# Substitutions in an Antibody Fv Against Amidophosphoribosyltransferase

The target is amidophosphoribosyltransferase from Rhodobacterales, possibly a single domain of it: MSATNPTTAQAATQTYQAPLRPMSLIGIFKGGDADRILMRNRGGDIVALVEGEPNDGLTLTEAGEGWAMVMEGATIHRLVIG

The starting binder is an antibody Fv with heavy chain H: and light chain L:, each numbered sequentially from its first residue: VH: QVQLQQPGTDLVKPGASVKLSCKASGYIFTFRIMHWVKQRPGQGLEWIGNIDPMNDKINQNEKFKNKATLTVDKSSSTAYMHLSSLTSEDSAVYYCAIHIAGVPYWGQGTTLTVSS VL: DIVMTQSQKFMSTSVGDRVSVTCKASQNVGKKVAWYQQKPGQSPKALIYSASNRLSGVPDRFTGSGSGTDFTLTISDVQSEDLTEYFCEQTYNDRLTFGGGTKLEIK

Here is the predicted structure of the unmutated complex.
């Protein structure tokens, strides 16, 4: 069982909080020899990826300004911020 | 097989406009940013700008901000660059290009001649 | 913007020689550099990507090296068809920039 924070999305009175989106890109950190990203995985948990280093069944293969390519098995995802 | 297909030549008069095309195949069109590059005869390569086909986001070299307008048509996997108010300084070869995991792919270029 | 500088616009060499073309980035670009060959009247032909990886069909005499800010394209055993122009490109960010080019000429 994950220890992540429970969602605050509840009855209609809390409709202004943005929904958690699985497989979404949170941030991109360009640097040195390897780029890094933060993203939400398929379960909605936040994971960090380093270019070329598998983590949680995901591999960051390439990143640019506001976009990232992430491999999940044989599937290639193109993620954008926003 | 990745291909970027461009018409070979275009001849236009000063003051006119032209719309250059770049038809992509062999990859998922919305997954790669399309770049446009200018090369005048005997000169180096000059980046004009790019467009992300997924969201139509454009980055552009300030020098070309009022000269070039970039668009895409996702249904035909085609990128376009509209050049306005043409002068002889716009005579050049114009390339489209993408990168896939660091590997560059270029079109063959369109040679634009602006002549009276 | 990241400036890519090829300090030598022309280099003289002879067939059979070893020559090195250099390119300097104005900031750390990791290994995100490509090298191109361009013959007169032709489109640029990619030789090297990610600083050191040779594209398919590119002869072994072409070798790329470097990381960070200093990059080198080395041509061993120069052939007559190699006497043309070479450009570097940074692909670190989406605002592509190119070196000014280096033309190899007969000594």
């Amino acid at each position: 069982m994950s220890a992540t924070n429970p969602t605050t999305a509840q009855a209609a009175t809390q409709t202004y909080q943005a929904p958690l989106r699985p497989m979404s890109l949170i941030g991109i950190f360009k640097g040195g020899d390897a780029d890094r990203i933060l993203m939400r995985n398929r379960g909605g948990d936040i994971v960090a990826l380093v270019e070329g280093e598998p983590n949680d069944g995901l591999t960051l293969t390439e990143a640019g300004e506001g976009w990232a390519m992430v491999m999940e098995g044989a599937t290639i995802h193109r993620l954008v911020i926003g | 097989q990745v291909q970027l297909q461009q018409p070979g030549t275009d001849l236009v008069k000063p003051g006119a406009s032209v719309k250059l095309s770049c038809k992509a195949s062999g990859y998922i069109f919305t997954f790669r940013i399309m770049h446009w590059v200018k090369q005048r005869p005997g000169q180096g390569l000059e980046w004009i700008g790019n467009i992300d086909p997924m969201n139509d986001k454009i980055n552009q070299n300030e020098k070309f901000k009022n000269k070039a307008t970039l668009t895409v048509d996702k249904s035909s996997s085609t990128a376009y660059m509209h050049l306005s108010s043409l002068t002889s300084e716009d005579s050049a070869v114009y390339y489209c290009a993408i990168h896939i995991a660091g590997v560059p792919y270029w079109g063959q270029g369109t040679t634009l001649t602006v002549s009276s | 913007d990241i400036v890519m500088t090829q300090s030598q616009k022309f280099m003289s060499t002879s067939v059979g020689d070893r020559v090195s073309v250099t390119c300097k980035a104005s900031q750390n670009v990791g290994k995100k550099v490509a090298w191109y060959q361009q013959k007169p009247g032709q489109s640029p032909k990619a030789l090297i990507y990610s600083a050191s990886n040779r594209l398919s069909g590119v002869p072994d005499r072409f070798t790329g090296s470097g990381s960070g800010t200093d990059f080198t394209l080395t041509i061993s055993d120069v052939q007559s068809e190699d006497l043309t122009e070479y450009f570097c490109e940074q692909t670190y960010n989406d605002r592509l920039t190119f070196g000014g080019g280096t033309k190899l000429e007969i000594k």

Every structure and every outcome below is computed by a structure prediction model, and none has been confirmed by experiment.

## 1. H:Gly102 to Lys with L:Tyr92 to Leu

I only have budget for variants that improve binding. Do H:Gly102 to Lys and L:Tyr92 to Leu, made together, qualify?

They don't; predicted binding goes down, and the starting design remains the reference. H:Gly102, in CDR-H3, makes only slight contact with target Glu62, while the new lysine forms a salt bridge with target Glu51. In CDR-L3, L:Leu92 keeps both contacts of the tyrosine: a backbone hydrogen bond to target Lys30 and packing against it. L:Asn93 even gains packing on target Glu65. The contacts therefore don't explain the drop. One possible factor is the loss of the aromatic ring at L:92, but the two substitutions can't be separated.

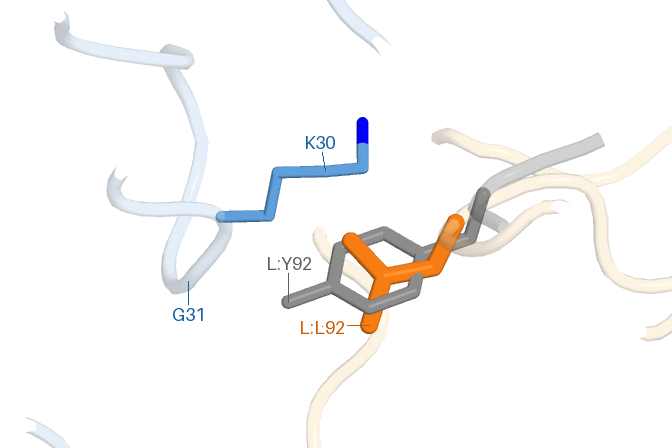
L:Tyr92 to Leu in close-up, with the old side chain in gray, the new one in orange and target residues Lys30 and Gly31 in blue. In every panel, a dashed line is a polar contact in that particular model; the text goes by what most predictions agree on, which may be fewer bonds.

## 2. L:Gly30 to His with L:Asp94 to His

Can the variant carrying L:Gly30 to His and L:Asp94 to His out-bind the reference?

No, it is predicted to fall far short, so the reference stands. L:Gly30, in CDR-L1, lies lightly against target Gly32 and Asp33. L:Asp94, in CDR-L3, does more: its side chain hydrogen-bonds to the backbone of target Glu65 and to target Trp67, although its negative charge sits near that of Glu65. With both histidines in place, the model no longer settles on a binding pose, so there are no new contacts to read. Losing the small, polar aspartate may contribute, but the bulk added at L:30 could matter just as much.

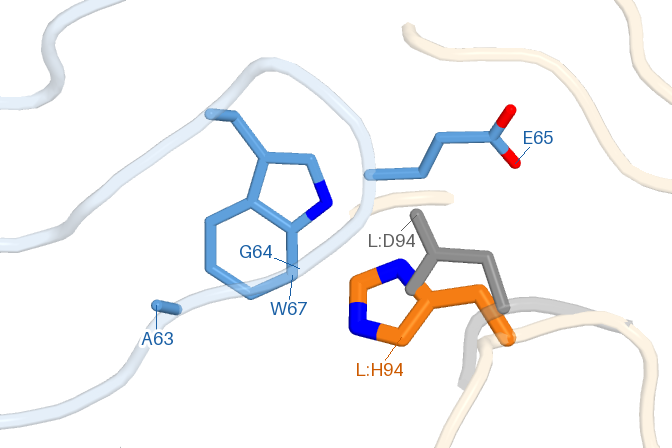
L:Asp94 to His, with the variant laid onto the earlier design's pose, near target residues Ala63, Gly64, Glu65 and Trp67.

## 3. H:Asp52 to His with L:Asp94 to Asn

Should H:Asp52 to His and L:Asp94 to Asn be avoided as a pair?

Yes, predicted binding drops by a large margin, and the reference is unchanged. H:Asp52, in CDR-H2, forms a salt bridge with target Arg78. L:Asp94 is the residue that hydrogen-bonds to target Trp67 and to the backbone of Glu65. The double variant yields no dependable pose, so the fate of each contact is unknown. Histidine lacks aspartate's firm negative charge, which probably makes it a poorer partner for an arginine. Asparagine is close to aspartate in size but uncharged, and its share of the loss can't be told.

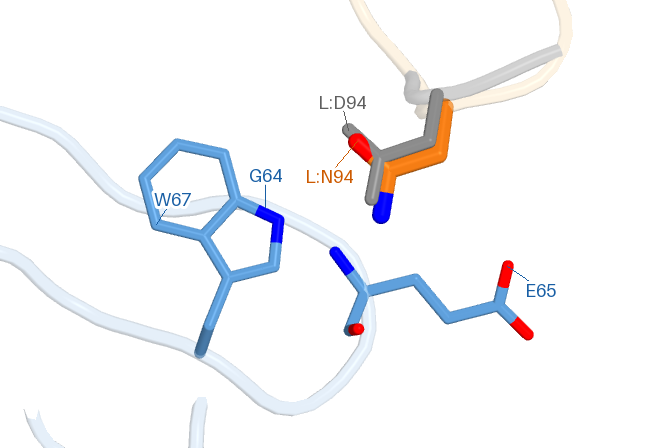
L:Asp94 to Asn, with the variant laid onto the earlier design's pose, near target residues Gly64, Glu65 and Trp67.

## 4. H:Thr30 to Pro with H:Lys57 to Ser

Evaluate H:Thr30 to Pro together with H:Lys57 to Ser: better binder, worse binder or equivalent?

Worse binder, by prediction, and the reference is kept. H:Thr30, in CDR-H1, makes a backbone hydrogen bond to target Arg78. Proline in its place only grazes that arginine. The neighboring H:Phe31 loses its own backbone hydrogen bond to Arg78 as the whole pose shifts. In CDR-H2, H:Lys57 has a slight contact with target Glu65, and serine has no steady one. The lost hydrogen bonds at Arg78 are a likely reason for the decline, though the missing positive charge near Glu65 may add to it.

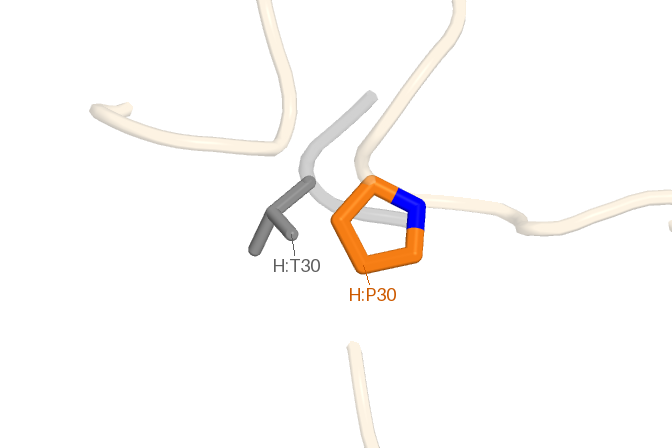
H:Thr30 to Pro in close-up, where no target residue is close enough to be drawn.

## 5. H:Asp52 to Phe

Is the H:Asp52 to Phe variant affinity-enhancing, affinity-reducing or neutral toward the target?

Affinity-reducing, and strongly so, according to the model; the reference does not change. This substitution is made alone, so the predicted loss belongs to it. Aspartate at this CDR-H2 position pairs its negative charge with the positive charge of target Arg78. Phenylalanine is large, greasy and uncharged, so it cannot form that salt bridge, which probably accounts for much of the damage. The model finds no reliable pose for the variant, and what the ring would touch instead stays unknown.

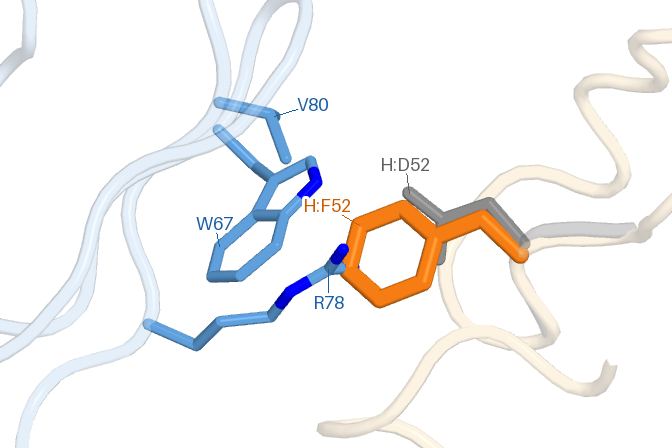
H:Asp52 to Phe, with the variant laid onto the earlier design's pose, near target residues Trp67, Arg78 and Val80.

## 6. H:Ala101 to Met

With a budget only for variants that improve binding, does H:Ala101 to Met qualify?

It qualifies; predicted binding goes up, and the variant becomes the new reference. H:Ala101, in CDR-H3, offers target Glu62 a backbone hydrogen bond but little side chain. Methionine keeps that bond and adds packing against target Thr61 and Glu62. H:Arg32 gives up its packing on target Met69 but still has its salt bridge with Glu62. As this is a single substitution, the gain is its own, and the likely reason is the larger nonpolar surface that methionine lays on the target.

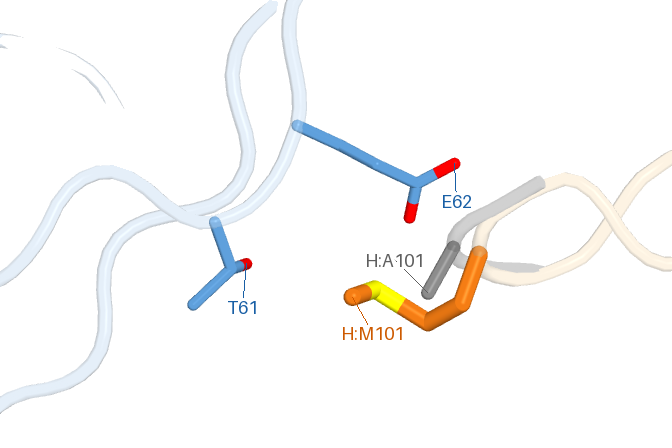
H:Ala101 to Met in close-up, with target residues Thr61 and Glu62.

## 7. H:Phe31 to Trp with L:Tyr92 to Ile

Can a variant with H:Phe31 to Trp and L:Tyr92 to Ile out-bind the reference, which now carries H:Met101?

No, it is predicted to fall short, and the H:Met101 design stays the reference. In CDR-H1, H:Phe31 packs on target Met69 and Arg78 and makes a backbone hydrogen bond to Arg78. Tryptophan keeps all of this and adds packing on target Ile76. L:Ile92 likewise keeps the tyrosine's backbone hydrogen bond to target Lys30 and its packing there. What disappears is the backbone hydrogen bond from H:Thr30 to Arg78, which may be part of the cost. Which substitution is to blame is unclear.

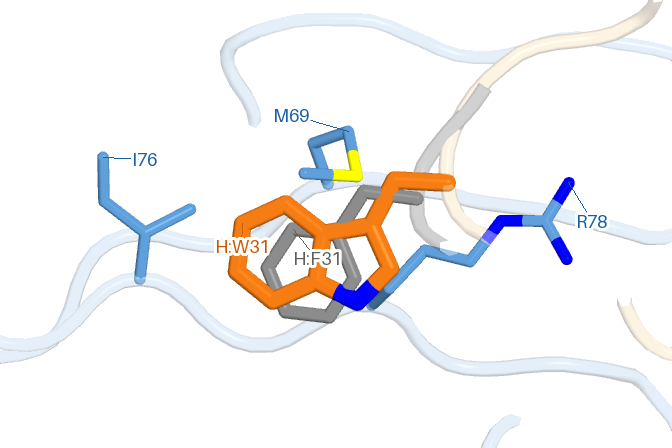
H:Phe31 to Trp in close-up, with target residues Met69, Ile76 and Arg78.

## 8. H:Asp52 to Leu with L:Tyr92 to Gln

Should H:Asp52 to Leu and L:Tyr92 to Gln be avoided together?

Yes, predicted binding drops sharply, and the reference holds. H:Asp52 again stands to lose its salt bridge with target Arg78, since leucine carries no charge. L:Tyr92 packs on target Lys30 and hydrogen-bonds to it through its backbone; glutamine is polar and has no aromatic ring. The model gives no trustworthy pose, so neither new side chain can be assigned a contact. The missing charge at H:52 is a plausible cause, but the pair leaves the effect of glutamine open.

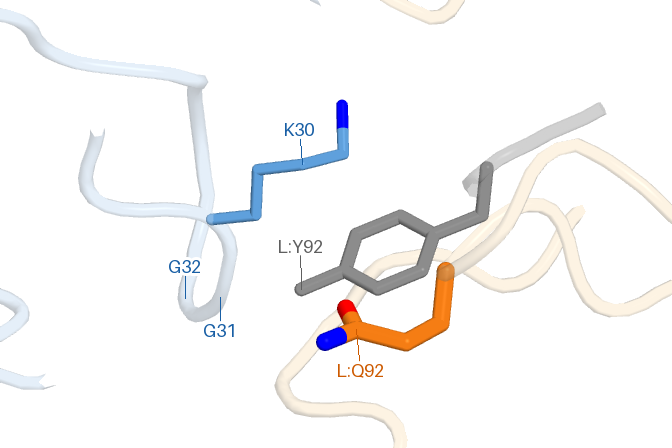
L:Tyr92 to Gln in close-up, with target residues Lys30, Gly31 and Gly32.

## 9. H:Phe31 to Trp with H:Asn55 to His

Evaluate H:Phe31 to Trp combined with H:Asn55 to His: better binder, worse binder or equivalent?

Much the worse binder, the model predicts, so the reference remains. H:Trp31 packs on target Met69, Ile76 and Arg78, one residue more than phenylalanine reaches, but the backbone hydrogen bond to Arg78 is gone. In CDR-H2, H:Asn55 only brushes target Val80, whereas histidine packs on it. More packing thus comes with a poorer prediction. The lost hydrogen bond may explain some of this, but hardly a fall of this size, and the two substitutions remain entangled.

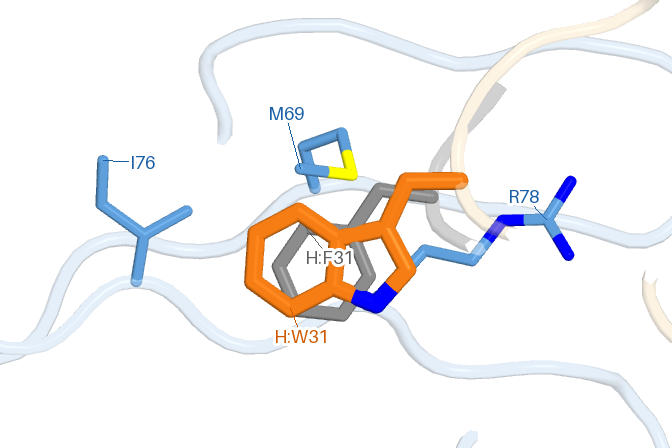
H:Phe31 to Trp in close-up, in the variant that also carries H:His55, with target residues Met69, Ile76 and Arg78.

## 10. H:Asp52 to Glu

How should H:Asp52 to Glu be classified: affinity-enhancing, affinity-reducing or neutral toward the target?

Affinity-reducing, with a large predicted loss; the reference is not replaced. This is the gentlest change possible in charge, because glutamate is as negative as aspartate and could in principle still pair with target Arg78. It is one carbon unit longer, however, and the model no longer finds a convincing pose. The substitution stands alone, so the loss is its own. The inference is that negative charge is not sufficient at H:52, and that the shorter side chain matters too.

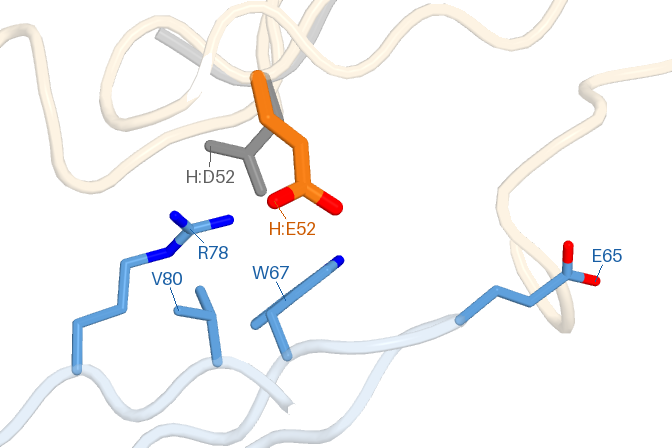
H:Asp52 to Glu, with the variant laid onto the earlier design's pose, near target residues Glu65, Trp67, Arg78 and Val80.

## 11. H:Arg32 to Tyr with H:Asn55 to Asp

If only improved binders are worth paying for, do H:Arg32 to Tyr and H:Asn55 to Asp qualify?

They don't; predicted binding goes down by a wide margin, and the reference is retained. H:Arg32, in CDR-H1, forms a salt bridge with target Glu62. Tyrosine packs on target Met69 instead and has no positive charge to offer the glutamate. H:Asp55 loses even the light touch asparagine has on target Val80. Elsewhere, H:Thr30 loses its backbone hydrogen bond to target Arg78 and H:Met101 its packing on Glu62, while L:Tyr92 gains a side-chain hydrogen bond to the backbone of target Gly31. The broken salt bridge is a probable contributor, though not an isolated one.

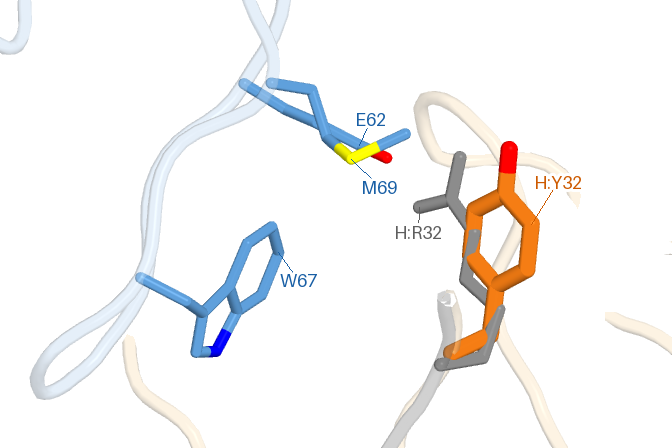
H:Arg32 to Tyr in close-up, with target residues Glu62, Trp67 and Met69.

## 12. L:Lys32 to Arg

Can the L:Lys32 to Arg variant out-bind the reference?

No, it is predicted to tie, and the reference keeps its lysine. L:Lys32, in CDR-L1, makes salt bridges with target Asp35 and Glu51, while its charge also sits close to the like charge of target Lys30. Arginine reproduces all of this and adds a side-chain hydrogen bond to the backbone of target Gly31. The extra bond brings no visible predicted benefit. The simplest reading is that both residues supply the positive charge that the two acidic target residues call for.

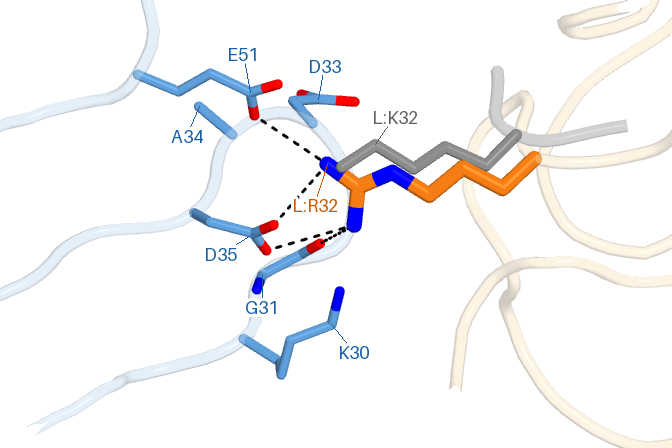
L:Lys32 to Arg in close-up, with target residues Lys30, Gly31, Asp33, Ala34, Asp35 and Glu51.

## 13. H:Asn55 to Ile with L:Tyr92 to His

Should H:Asn55 to Ile and L:Tyr92 to His be avoided?

No, the pair is predicted to boost binding, and both substitutions enter the new reference. H:Ile55 touches target Val80 about as lightly as asparagine does. L:His92 keeps the backbone hydrogen bond to target Lys30 and the packing on it, and the adjacent L:Asn93 gains packing on target Glu65. These differences are small beside the improvement. A nonpolar isoleucine near a nonpolar valine is sensible chemistry, and histidine retains an aromatic ring at L:92, but the step does not show which one helps.

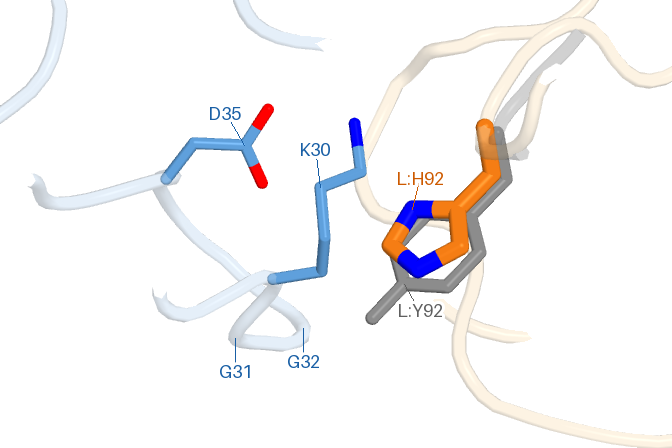
L:Tyr92 to His in close-up, with target residues Lys30, Gly31, Gly32 and Asp35.

## 14. H:Asn59 to Gln with L:Asn93 to Phe

Evaluate H:Asn59 to Gln with L:Asn93 to Phe: better binder, worse binder or equivalent?

Better binder, by prediction, and the reference now takes on both. H:Asn59, in CDR-H2, has no steady contact with the target; the longer glutamine just reaches target Glu65. In CDR-L3, L:Asn93 already packs on Glu65, and phenylalanine does the same with a larger side chain. Both substitutions thus bear on one target residue from different chains. The added bulk of phenylalanine may be the more useful part, but that is a guess, since neither is tested alone.

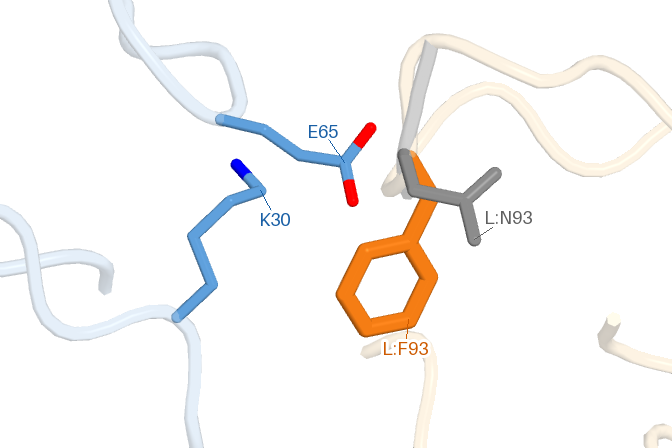
L:Asn93 to Phe, with the old binder laid onto the new pose, near target residues Lys30 and Glu65.

## 15. H:Met54 to Lys with H:Met101 to Phe

Would H:Met54 to Lys and H:Met101 to Phe together be affinity-enhancing, affinity-reducing or neutral?

Affinity-reducing, and heavily so in the prediction; the reference stays put. H:Met54, in CDR-H2, packs on target Arg78. Lysine packs on target Ile76 instead and hydrogen-bonds to its backbone. H:Phe101 packs on target Glu51, Gly52 and Thr61, but loses methionine's contacts with Glu62, including the backbone hydrogen bond. The pose shifts: H:Phe31 trades target Met69 and Arg78 for Met71 and Ile76, and H:Arg32 gains a side-chain hydrogen bond to the backbone of Thr61. Placing a positive lysine near Arg78 may be unfavorable, but the shift has no single identifiable cause.

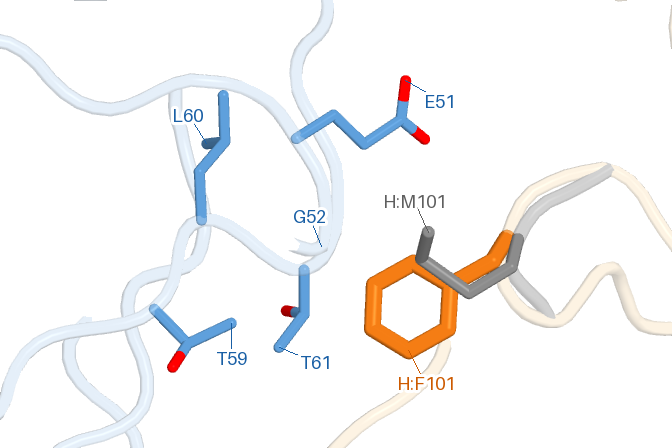
H:Met101 to Phe, with the old binder laid onto the new pose, near target residues Glu51, Gly52, Thr59, Leu60 and Thr61.

## 16. H:Ile55 to Pro with L:Lys32 to Ser

For a budget reserved for improved binders, do H:Ile55 to Pro and L:Lys32 to Ser qualify?

They don't; predicted binding falls steeply, and the reference is left as it was. In this reference H:Ile55 packs on target Val80, and L:Lys32 holds its salt bridges with target Asp35 and Glu51. Serine is short and uncharged, so it cannot replace those salt bridges, a likely source of trouble. Proline at H:55 may also do harm. The model offers no firm pose for the double variant, so the two effects can't be divided.

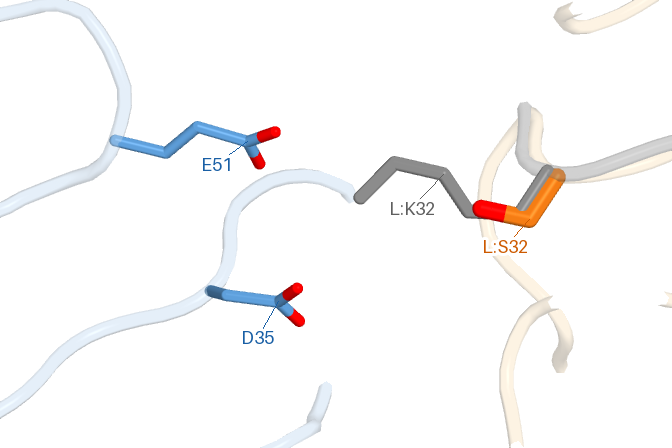
L:Lys32 to Ser, with the variant laid onto the earlier design's pose, near target residues Asp35 and Glu51.

## The design that remains

The best design overall is the reference from step 14, with H:Ile55, H:Gln59, H:Met101, L:His92 and L:Phe93, and it is predicted to bind far better than the start: VH: QVQLQQPGTDLVKPGASVKLSCKASGYIFTFRIMHWVKQRPGQGLEWIGNIDPMIDKIQQNEKFKNKATLTVDKSSSTAYMHLSSLTSEDSAVYYCAIHIMGVPYWGQGTTLTVSS VL: DIVMTQSQKFMSTSVGDRVSVTCKASQNVGKKVAWYQQKPGQSPKALIYSASNRLSGVPDRFTGSGSGTDFTLTISDVQSEDLTEYFCEQTHFDRLTFGGGTKLEIK

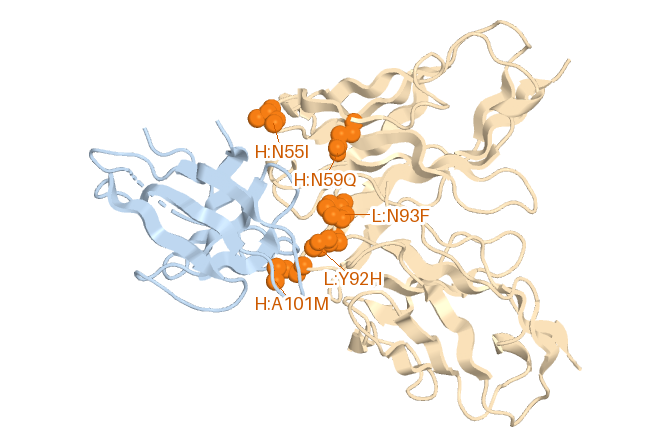
The whole final complex, with the target in pale blue, the binder in pale orange and the side chains that differ from the start as orange spheres.

## What does this target want from a binder?

The predictions favor a binder that matches charges first and then fills in nonpolar surface. The clearest requirement is aspartate at H:52, facing target Arg78. Glutamate and phenylalanine each fail there alone, and histidine and leucine fail in pairs, so both charge and size appear to count. L:32 wants a positive side chain for target Asp35 and Glu51: arginine equals lysine, while serine appears only in a failed pair. H:Arg32 seems to play the same role for target Glu62, though its one replacement was also paired.

At H:101, methionine is favored over alanine on its own evidence; phenylalanine does poorly, but only alongside H:Met54 to Lys. H:Phe31 is best left alone, since tryptophan loses in both of its pairings despite reaching more of the target. L:Asp94 also looks worth keeping, as histidine and asparagine both coincide with large losses.

Other lessons are softer. Isoleucine at H:55, histidine at L:92, glutamine at H:59 and phenylalanine at L:93 all arrive in successful pairs, so their separate merits are unknown. At L:92, the non-aromatic leucine, isoleucine and glutamine appear only in losing pairs. Proline at H:30 or H:55 is best avoided, with the same caution. Finally, an added contact is no guarantee: a new salt bridge at H:102 and extra packing at H:31 both accompany weaker predicted binding.